Designing a minibinder for an EfeO-type cupredoxin-like protein

The target is an EfeO-type cupredoxin-like domain-containing protein from a Chloroflexota bacterium, possibly just one domain of it.

Target sequence: MARRWTIRIAACLALFTLTACADGAQPERTPRPNEVQIFEPAGQPDRWTYTPNTLSVAAGTTVTFVNHGKEFHTVTSDDPGRLFDISLDTNKTATFTFAKVGMFAYHCGVHAQMTGVIRVCDGACG

Starting binder sequence: MRVFRIFRFDEDRSLRDVIDRAKDIYKRYVGRDARIHVYVESLSDATEVYRELYKFMKDNGRDSRNIRARAYPRRIGGRDVYDIVVELSR

Backbone model:
């Protein structure tokens, strides 16, 4: 029956449930290398966070921060020099290249419990 | 240090009035030893205040890497509020 025209469009895709797009639930995603996403379970702001919470990369890596959620966030460096402070509105991305070895903590300017770390290694992270 | 405190729930203020007052203080005191607190009762109001001030500070020539603003959950007089803090000094 060709009438199905396939539906690839019906891509609310998360196999899991209901009308997930309508509920604001975020489906589980395959982790991408060097990427941090906002995790924003609906109705549970105390659980909002960055995922992965700690990301390890080699020095010189560009990290991508992505907000697929519904709320405004930032990615704000805890470093005294303020290495980055980038708004991440809904459906926006941001990047930053971590040139120096070290541990780089960051937070959301709006949501006090949202914190994360980029661990930058000399060569491969072990 | 000058400290300015703006309470959304004082004297029947609208959210717009609160944001506009904070922007006026920012323009007059940016680069000086000063701090702004904006107090609101909901996360959605705190988010809007933060977003509006962040955009305003960026548009007024401040390098976004030097924007020093953060919202904190607080408890004041038995009331749960959000305290949006903006530091104006360099």
């Amino acid at each position: 029956m060709a009438r199905r025209w396939t539906i690839r469009i019906a891509a609310c895709l998360a196999l899991f449930t209901l009308t997930a797009c309508a509920d604001g639930a975020q489906p589980e995603r395959t982790p991408r290398p060097n990427e941090v996403q906002i995790f924003e379970p609906a109705g549970q702001p105390d659980r909002w966070t960055y995922t992965p919470n700690t990301l390890s990369v080699a020095a010189g890596t560009t990290v991508t921060f992505v907000n697929h959620g519904k709320e405004f966030h930032t990615v704000t460096s805890d470093d005294p020099g303020r290495l980055f402070d980038i708004s991440l509105d809904t459906n926006k991305t941001a990047t930053f290249t971590f040139a120096k070895v070290g541990m780089f903590a960051y937070h959301c300017g709006v949501h006090a419990q949202m914190t994360g770390v980029i661990r930058v290694c000399d060569g491969a992270c072990g | 240090m000058r400290v300015f405190r703006i309470f959304r729930f004082d004297e029947d203020r609208s959210l717009r009035d609160v944001i506009d007052r904070a922007k006026d203080i920012y323009k007059r005191y940016v680069g000086r030893d000063a701090r702004i607190h904006v107090y609101v009762e909901s996360l959605s109001d705190a988010t809007e205040v933060y977003r509006e001030l962040y955009k305003f500070m960026k548009d007024n020539g401040r390098d976004s890497r030097n924007i020093r603003a953060r919202a904190y959950p607080r408890r004041i007089g038995g009331r749960d509020v959000y305290d949006i803090v903006v530091e104006l000094s360099r």

Every structure and effect described here comes from computational prediction, not from measurement.

1. With the binder edits Asp20Asn, Tyr54Arg and Asn66Asp, predicted affinity increases. Tyr54, in the binder's second helix, packs against and hydrogen-bonds to target Asp85 and Ser87. In a shifted pose, Arg54 forms a salt bridge with Asp85, hydrogen-bonds to Ser87 and lies against target Phe72 and Thr74. Positions 20 and 66 make no lasting contact before or after. The new charge pairing is a plausible cause, though this candidate does not isolate it. All three edits enter the working design.

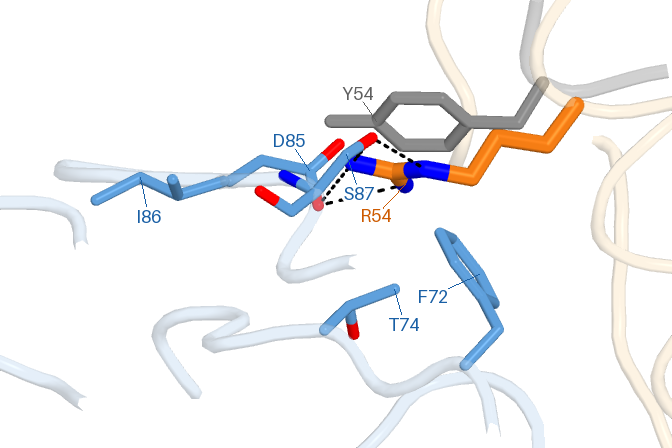
Tyr54Arg beside target Phe72, Thr74, Asp85 and Ser87, with the old side chain gray, the new one orange and target residues blue. Dashes in these pictures mark polar contacts in a single prediction; the text counts only contacts that most of the models share.

2. Lys58His, Ser64Asp and Tyr72Asn are predicted to impair binding severely. In the working design, Lys58 pairs with target Asp85, loop residue Ser64 hydrogen-bonds to the same aspartate, and the binder's Tyr72 grazes target Gln113. The candidate cannot be placed reliably on the target. Asp64 may be repelled by Asp85, but the three effects cannot be separated.

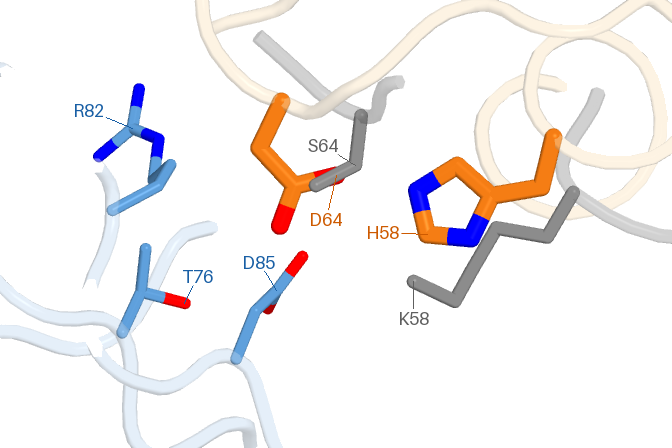
Ser64Asp and Lys58His near target Thr76, Arg82 and Asp85.

3. Tyr50Phe, Arg65Leu and Ala71Gly give a much poorer predicted binder. Phe50, in the second helix, keeps the tyrosine's packing on target Phe72, Gly109 and Val110. In the loop, Leu65 gives up a hydrogen bond to the backbone of target Pro80, though it also removes a positive charge near target Arg82. Ala71, in the third strand, rests on target Ala112 and Gln113, whereas Gly71 only brushes them. Glycine may loosen the strand, but no edit can be singled out.

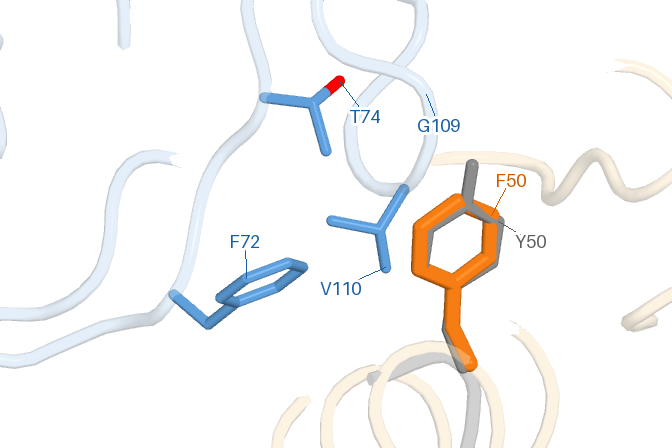
Tyr50Phe among target Phe72, Thr74, Gly109 and Val110.

4. For Leu43Met, the predicted effect is negative. Both side chains pack from the second helix against target Pro45, Trp48 and His111, so the contacts do not explain the difference. Leucine's shape may simply fit this spot better.

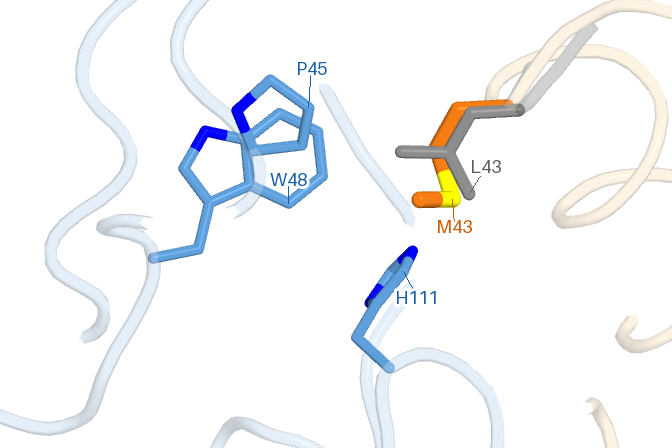
Leu43Met against target Pro45, Trp48 and His111.

5. Arg54Tyr is predicted to diminish binding. The restored tyrosine packs on target Phe72, Thr74, Asp85 and Ser87 and hydrogen-bonds to the last two, but it cannot form arginine's salt bridge with Asp85, and the pose shifts. This single edit supports arginine's part in the first candidate's gain. A positive charge here seems to be worth more than an aromatic ring's broad contact.

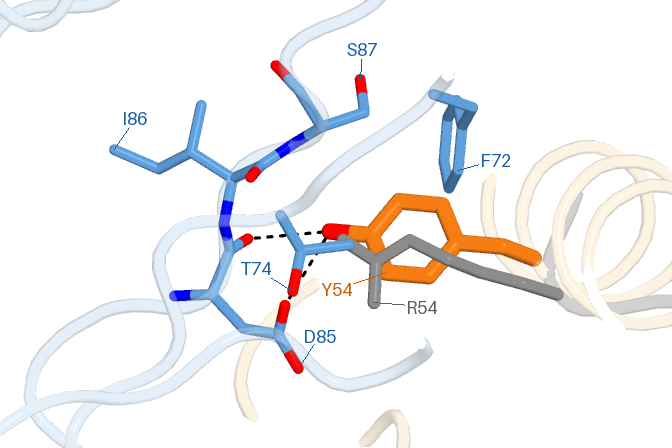
Arg54Tyr beside target Phe72, Thr74, Asp85 and Ser87.

6. Lys58Ile yields a better predicted binder. The lysine's salt bridge with target Asp85 disappears, and Ile58 makes no lasting contact of its own. The pose shifts, so that Tyr50 reaches target Thr74 and Ser64 meets the backbone of Asp85, while Ser44 and Thr47 lose hydrogen bonds to target Glu71 and His111. The benefit is presumably indirect, and with Arg54 already pairing with Asp85, a second positive partner may be unnecessary. Ile58 joins the working design.

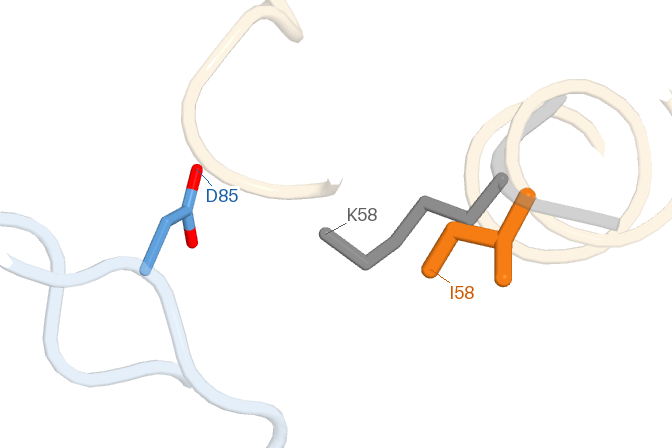
Lys58Ile near target Asp85.

7. Predicted affinity decreases with Leu43Tyr, Arg68Gly and Ala71Val. The larger Tyr43 lies on target Val110 and His111, giving up leucine's contact with target Pro45. In the loop, Gly68 removes both the packing and the like-charge encounter with target Arg82. Val71 preserves alanine's backbone hydrogen bond to target Gly109 and its packing on Val110. A poorer fit at 43 or a floppier loop could account for the result.

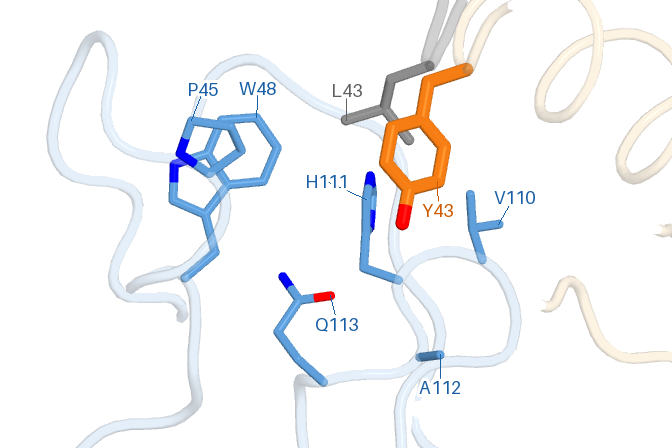
Leu43Tyr with target Pro45, Trp48, Val110 and His111.

8. Arg54Tyr, now made alongside Ile58, again gives a poorer predicted binder. Tyrosine keeps the packing on target Thr74 and the hydrogen bond to the backbone of target Asp85, but it replaces the salt bridge with a neutral hydrogen bond and loses the bond to target Ser87. The same preference in two backgrounds strengthens the case that charge matters here.

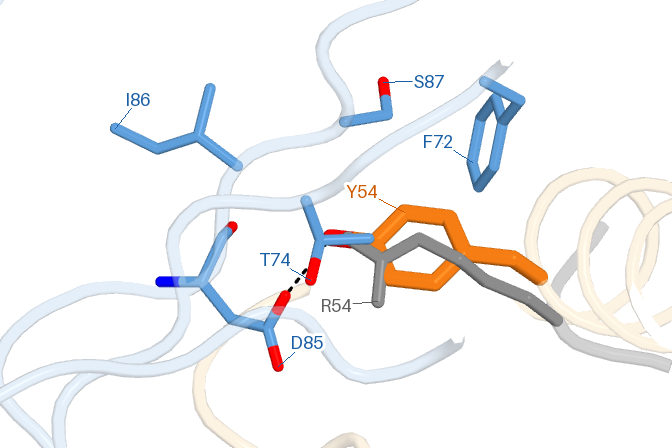
Arg54Tyr facing target Thr74, Asp85 and Ser87.

9. Tyr50Asn, Arg54Lys, Arg68Ala and Ala71Gly have a strongly negative predicted effect. No dependable pose emerges, so only the old contacts can guide us. Asparagine is too small to cover target Phe72, Thr74, Gly109 and Val110 as Tyr50 does. Lysine keeps the charge that suits target Asp85 but lacks arginine's flat, hydrogen-bonding tip. The other edits trim side chains that rest on target Arg82 and Val110. Any of these could contribute.

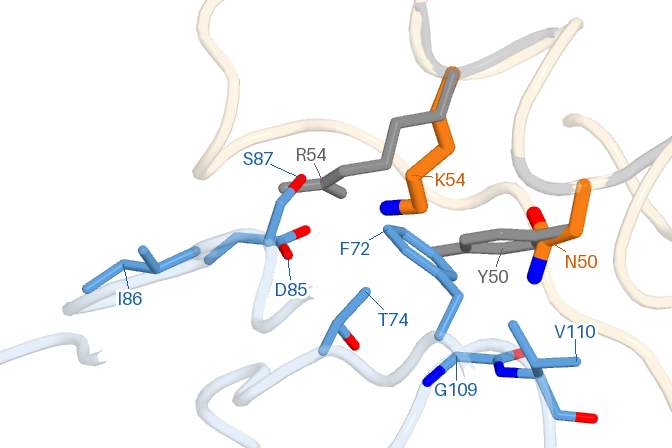
Arg54Lys and Tyr50Asn laid onto the earlier pose, with target Phe72, Thr74, Asp85, Ser87, Gly109 and Val110.

10. With Tyr50Ser, predicted affinity decreases sharply. Tyrosine spans target Phe72, Thr74, Gly109 and Val110, whereas serine reaches only Val110, and the binder adopts a different pose. Because this edit stands alone, it is good evidence that the large ring helps seat the helix. Target Gly109 has no side chain, which probably leaves room for a ring to lie close to the backbone.

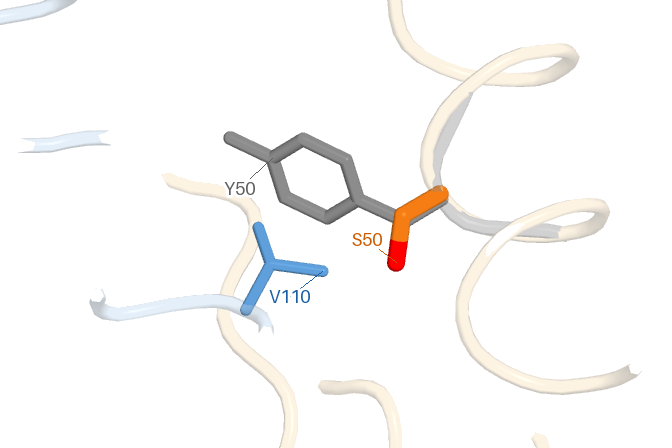
Tyr50Ser near target Val110, with the old binder laid onto the new pose.

11. Arg54Gln, Arg65Trp and Arg68Tyr are predicted to diminish binding greatly. Before the edits, Arg54 pairs with target Asp85, Arg65 lies on target Leu83 and Phe84, and Arg68 lies on target Arg82. Afterwards the binder's placement is uncertain. Neutral glutamine cannot keep the salt bridge, and the two bulky rings may also disturb the loop.

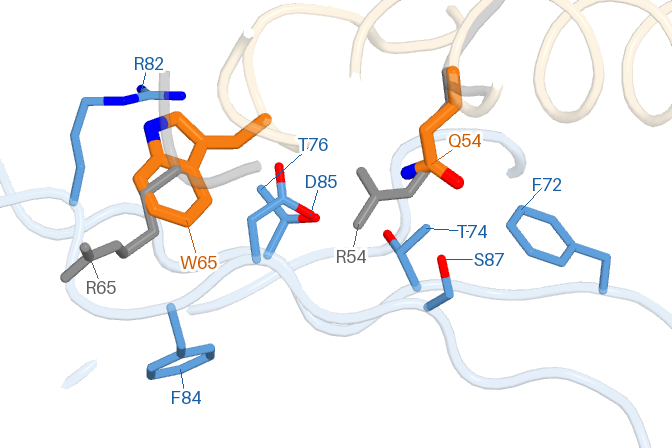
Arg65Trp and Arg54Gln laid onto the earlier pose, with target Thr74, Arg82, Phe84, Asp85 and Ser87.

12. Leu43Ile, Arg68Asn and Ala69Pro make a far poorer predicted binder. Ile43 packs on target Val110 in place of Pro45 and His111, and Asn68 only skims target Arg82. Pro69 loses alanine's faint contact with target Gly109. Proline lacks a backbone NH and often distorts strands, so it may upset the third strand, although the other edits could matter as much.

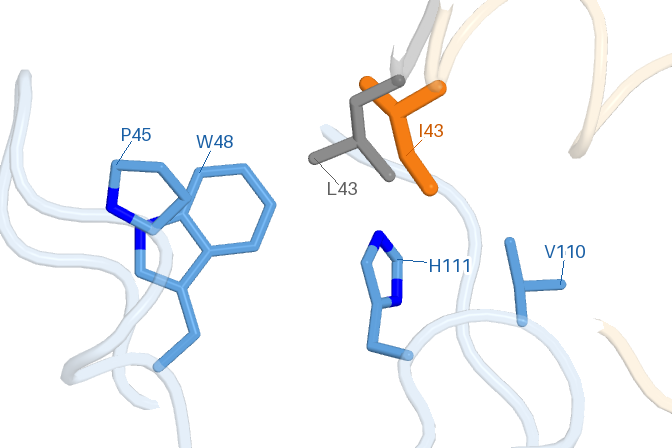
Leu43Ile with target Pro45, Trp48, Val110 and His111.

13. Asp10Glu, Asp12Ala, Ala46Leu and Lys55Tyr are predicted to boost binding. None of the old residues touches the target consistently, and the new loop residues at 10 and 12 do not either. In the second helix, however, Leu46 reaches target Val110, while Tyr55 packs on target Phe72 and Ser87 and hydrogen-bonds to target Asp89. Asp66 also gains a salt bridge with target Arg82, though Thr47 loses its packing on Phe72 and Val110. The two new helix contacts are the likeliest causes, but neither is tested alone. All four edits pass into the working design.

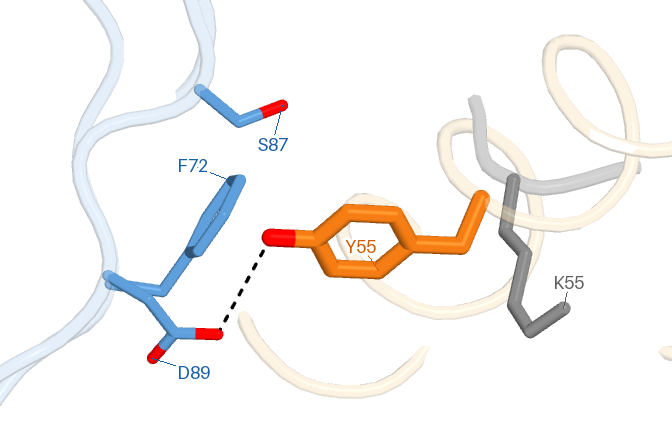
Lys55Tyr beside target Phe72, Ser87 and Asp89.

14. Arg70Gln is predicted to impair binding. From the third strand, Arg70 forms a salt bridge with target Asp78, hydrogen-bonds to target His107 and packs on His107 and Gly109. Glutamine keeps the His107 hydrogen bond and adds others to the backbone of target Cys108 and Gly109, but it loses the salt bridge and the His107 packing. As at position 54, neutral hydrogen bonds apparently do not make up for a charge pair.

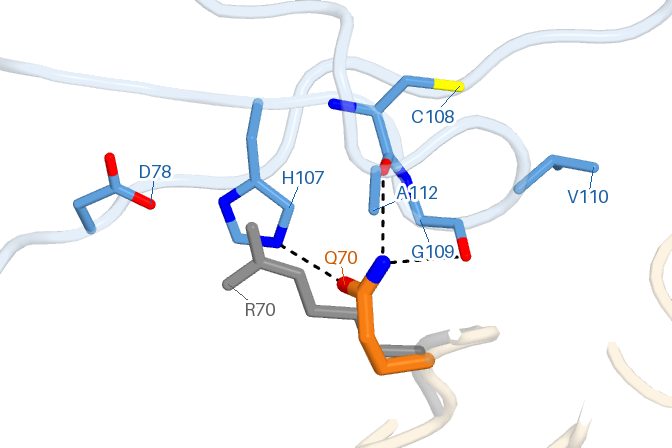
Arg70Gln among target Asp78, His107, Cys108 and Gly109.

15. The predicted effect of Tyr50Ala, Arg54Ala, Asp66Trp and Ala69Val is heavily negative. The binder takes a different pose in which none of the new residues holds a contact. Gone are Tyr50's packing around target Phe72 and Val110, Arg54's salt bridge with target Asp85 and Asp66's with target Arg82. Given the earlier single edits, stripping positions 50 and 54 is probably explanation enough.

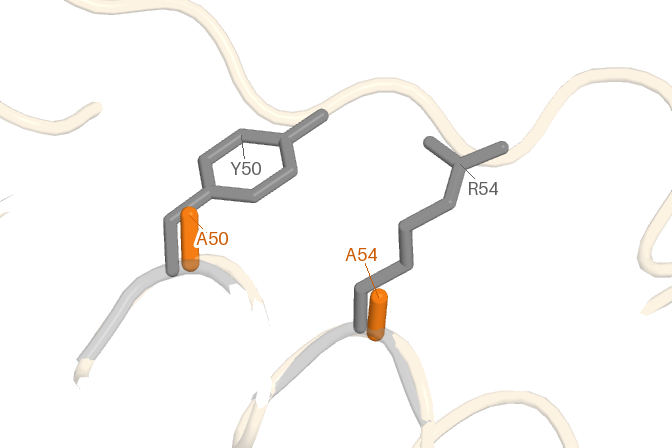
Arg54Ala and Tyr50Ala, with the old binder laid onto the new pose and no target residue close enough to draw.

16. Arg51Lys, Arg54Val, Ser64Pro and Arg68His greatly decrease predicted affinity, leaving no trustworthy pose. In the working design, Arg51 lies on target Phe72 and pairs with target Asp89, Ser64 grazes target Asp85, and Arg68 rests on target Arg82. Short, nonpolar Val54 cannot replace arginine's bonds to target Asp85 and Ser87. That is a likely contributor, so the result says little about the other three edits.

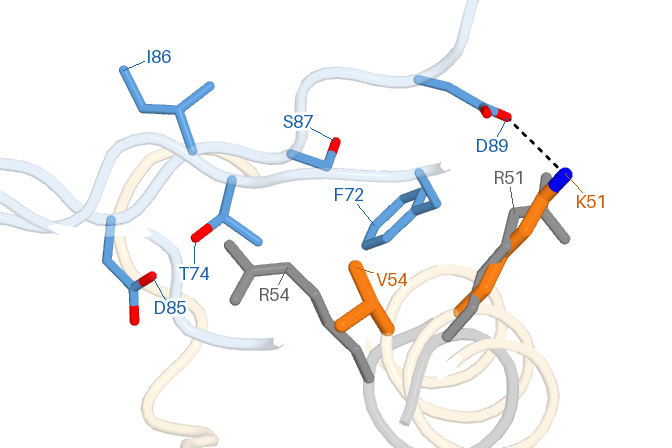
Arg54Val and Arg51Lys near target Phe72, Asp85, Ser87 and Asp89.

17. Leu46Phe is predicted to impair binding drastically. Leu46 packs on target Val110, but with phenylalanine the binder finds no convincing placement. Both alanine and leucine are tolerated here, which suggests that the rigid ring is too bulky for the space.

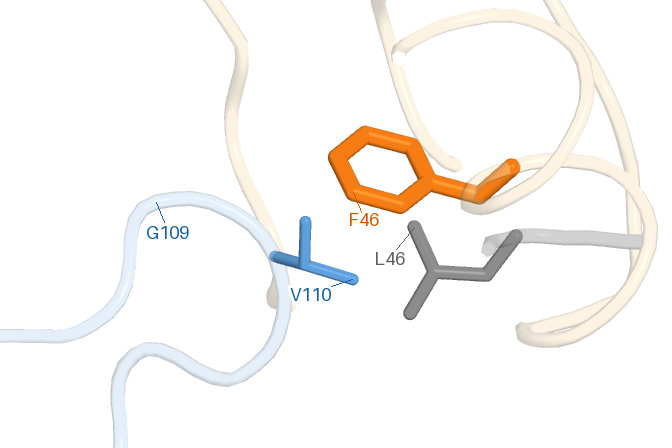
Leu46Phe beside target Gly109 and Val110.

Candidate 13 is the best design overall, a far better predicted binder than the start, with a confidently modelled interface. It carries Asp10Glu, Asp12Ala, Asp20Asn, Ala46Leu, Tyr54Arg, Lys55Tyr, Lys58Ile and Asn66Asp.

Final binder sequence: MRVFRIFRFEEARSLRDVINRAKDIYKRYVGRDARIHVYVESLSDLTEVYRELRYFMIDNGRDSRDIRARAYPRRIGGRDVYDIVVELSR

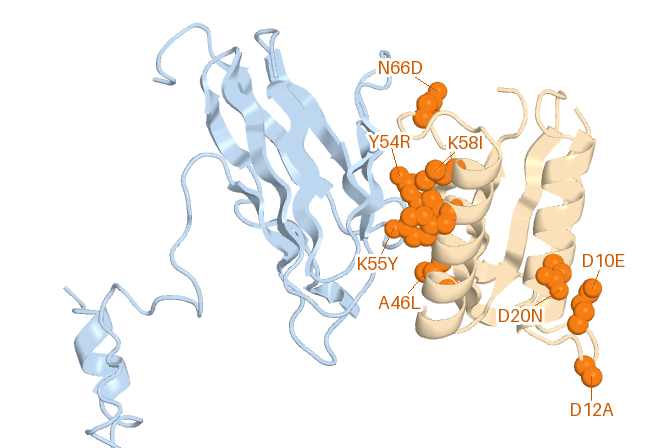
The final complex, with the target pale blue, the binder pale orange and side chains that differ from the start as orange spheres.

Against this target, the predictions favor a helix that combines close nonpolar packing with well-placed charges. Single edits support a large ring at binder position 50, here tyrosine, over target Phe72, Thr74, Gly109 and Val110. They also support arginine at 54 facing target Asp85, arginine at 70 facing target Asp78, and leucine at both 43, against target Pro45 and Trp48, and 46, against target Val110. Isoleucine is preferred to lysine at 58, although it makes no lasting contact.

Other features belong to the best design but are not tested alone. Arg51 and Tyr55 both engage target Phe72 and Asp89, and Asp66 pairs with target Arg82. The backbones of Arg65 and Ile67 hydrogen-bond to target Asp85, and that of Ala71 to target Gly109.

The predictions argue against a small side chain at 50, neutral replacements at 54 or 70, methionine at 43 and phenylalanine at 46. Glycine or proline in the contacting loop and strand also calls for caution, though these appear only alongside other edits.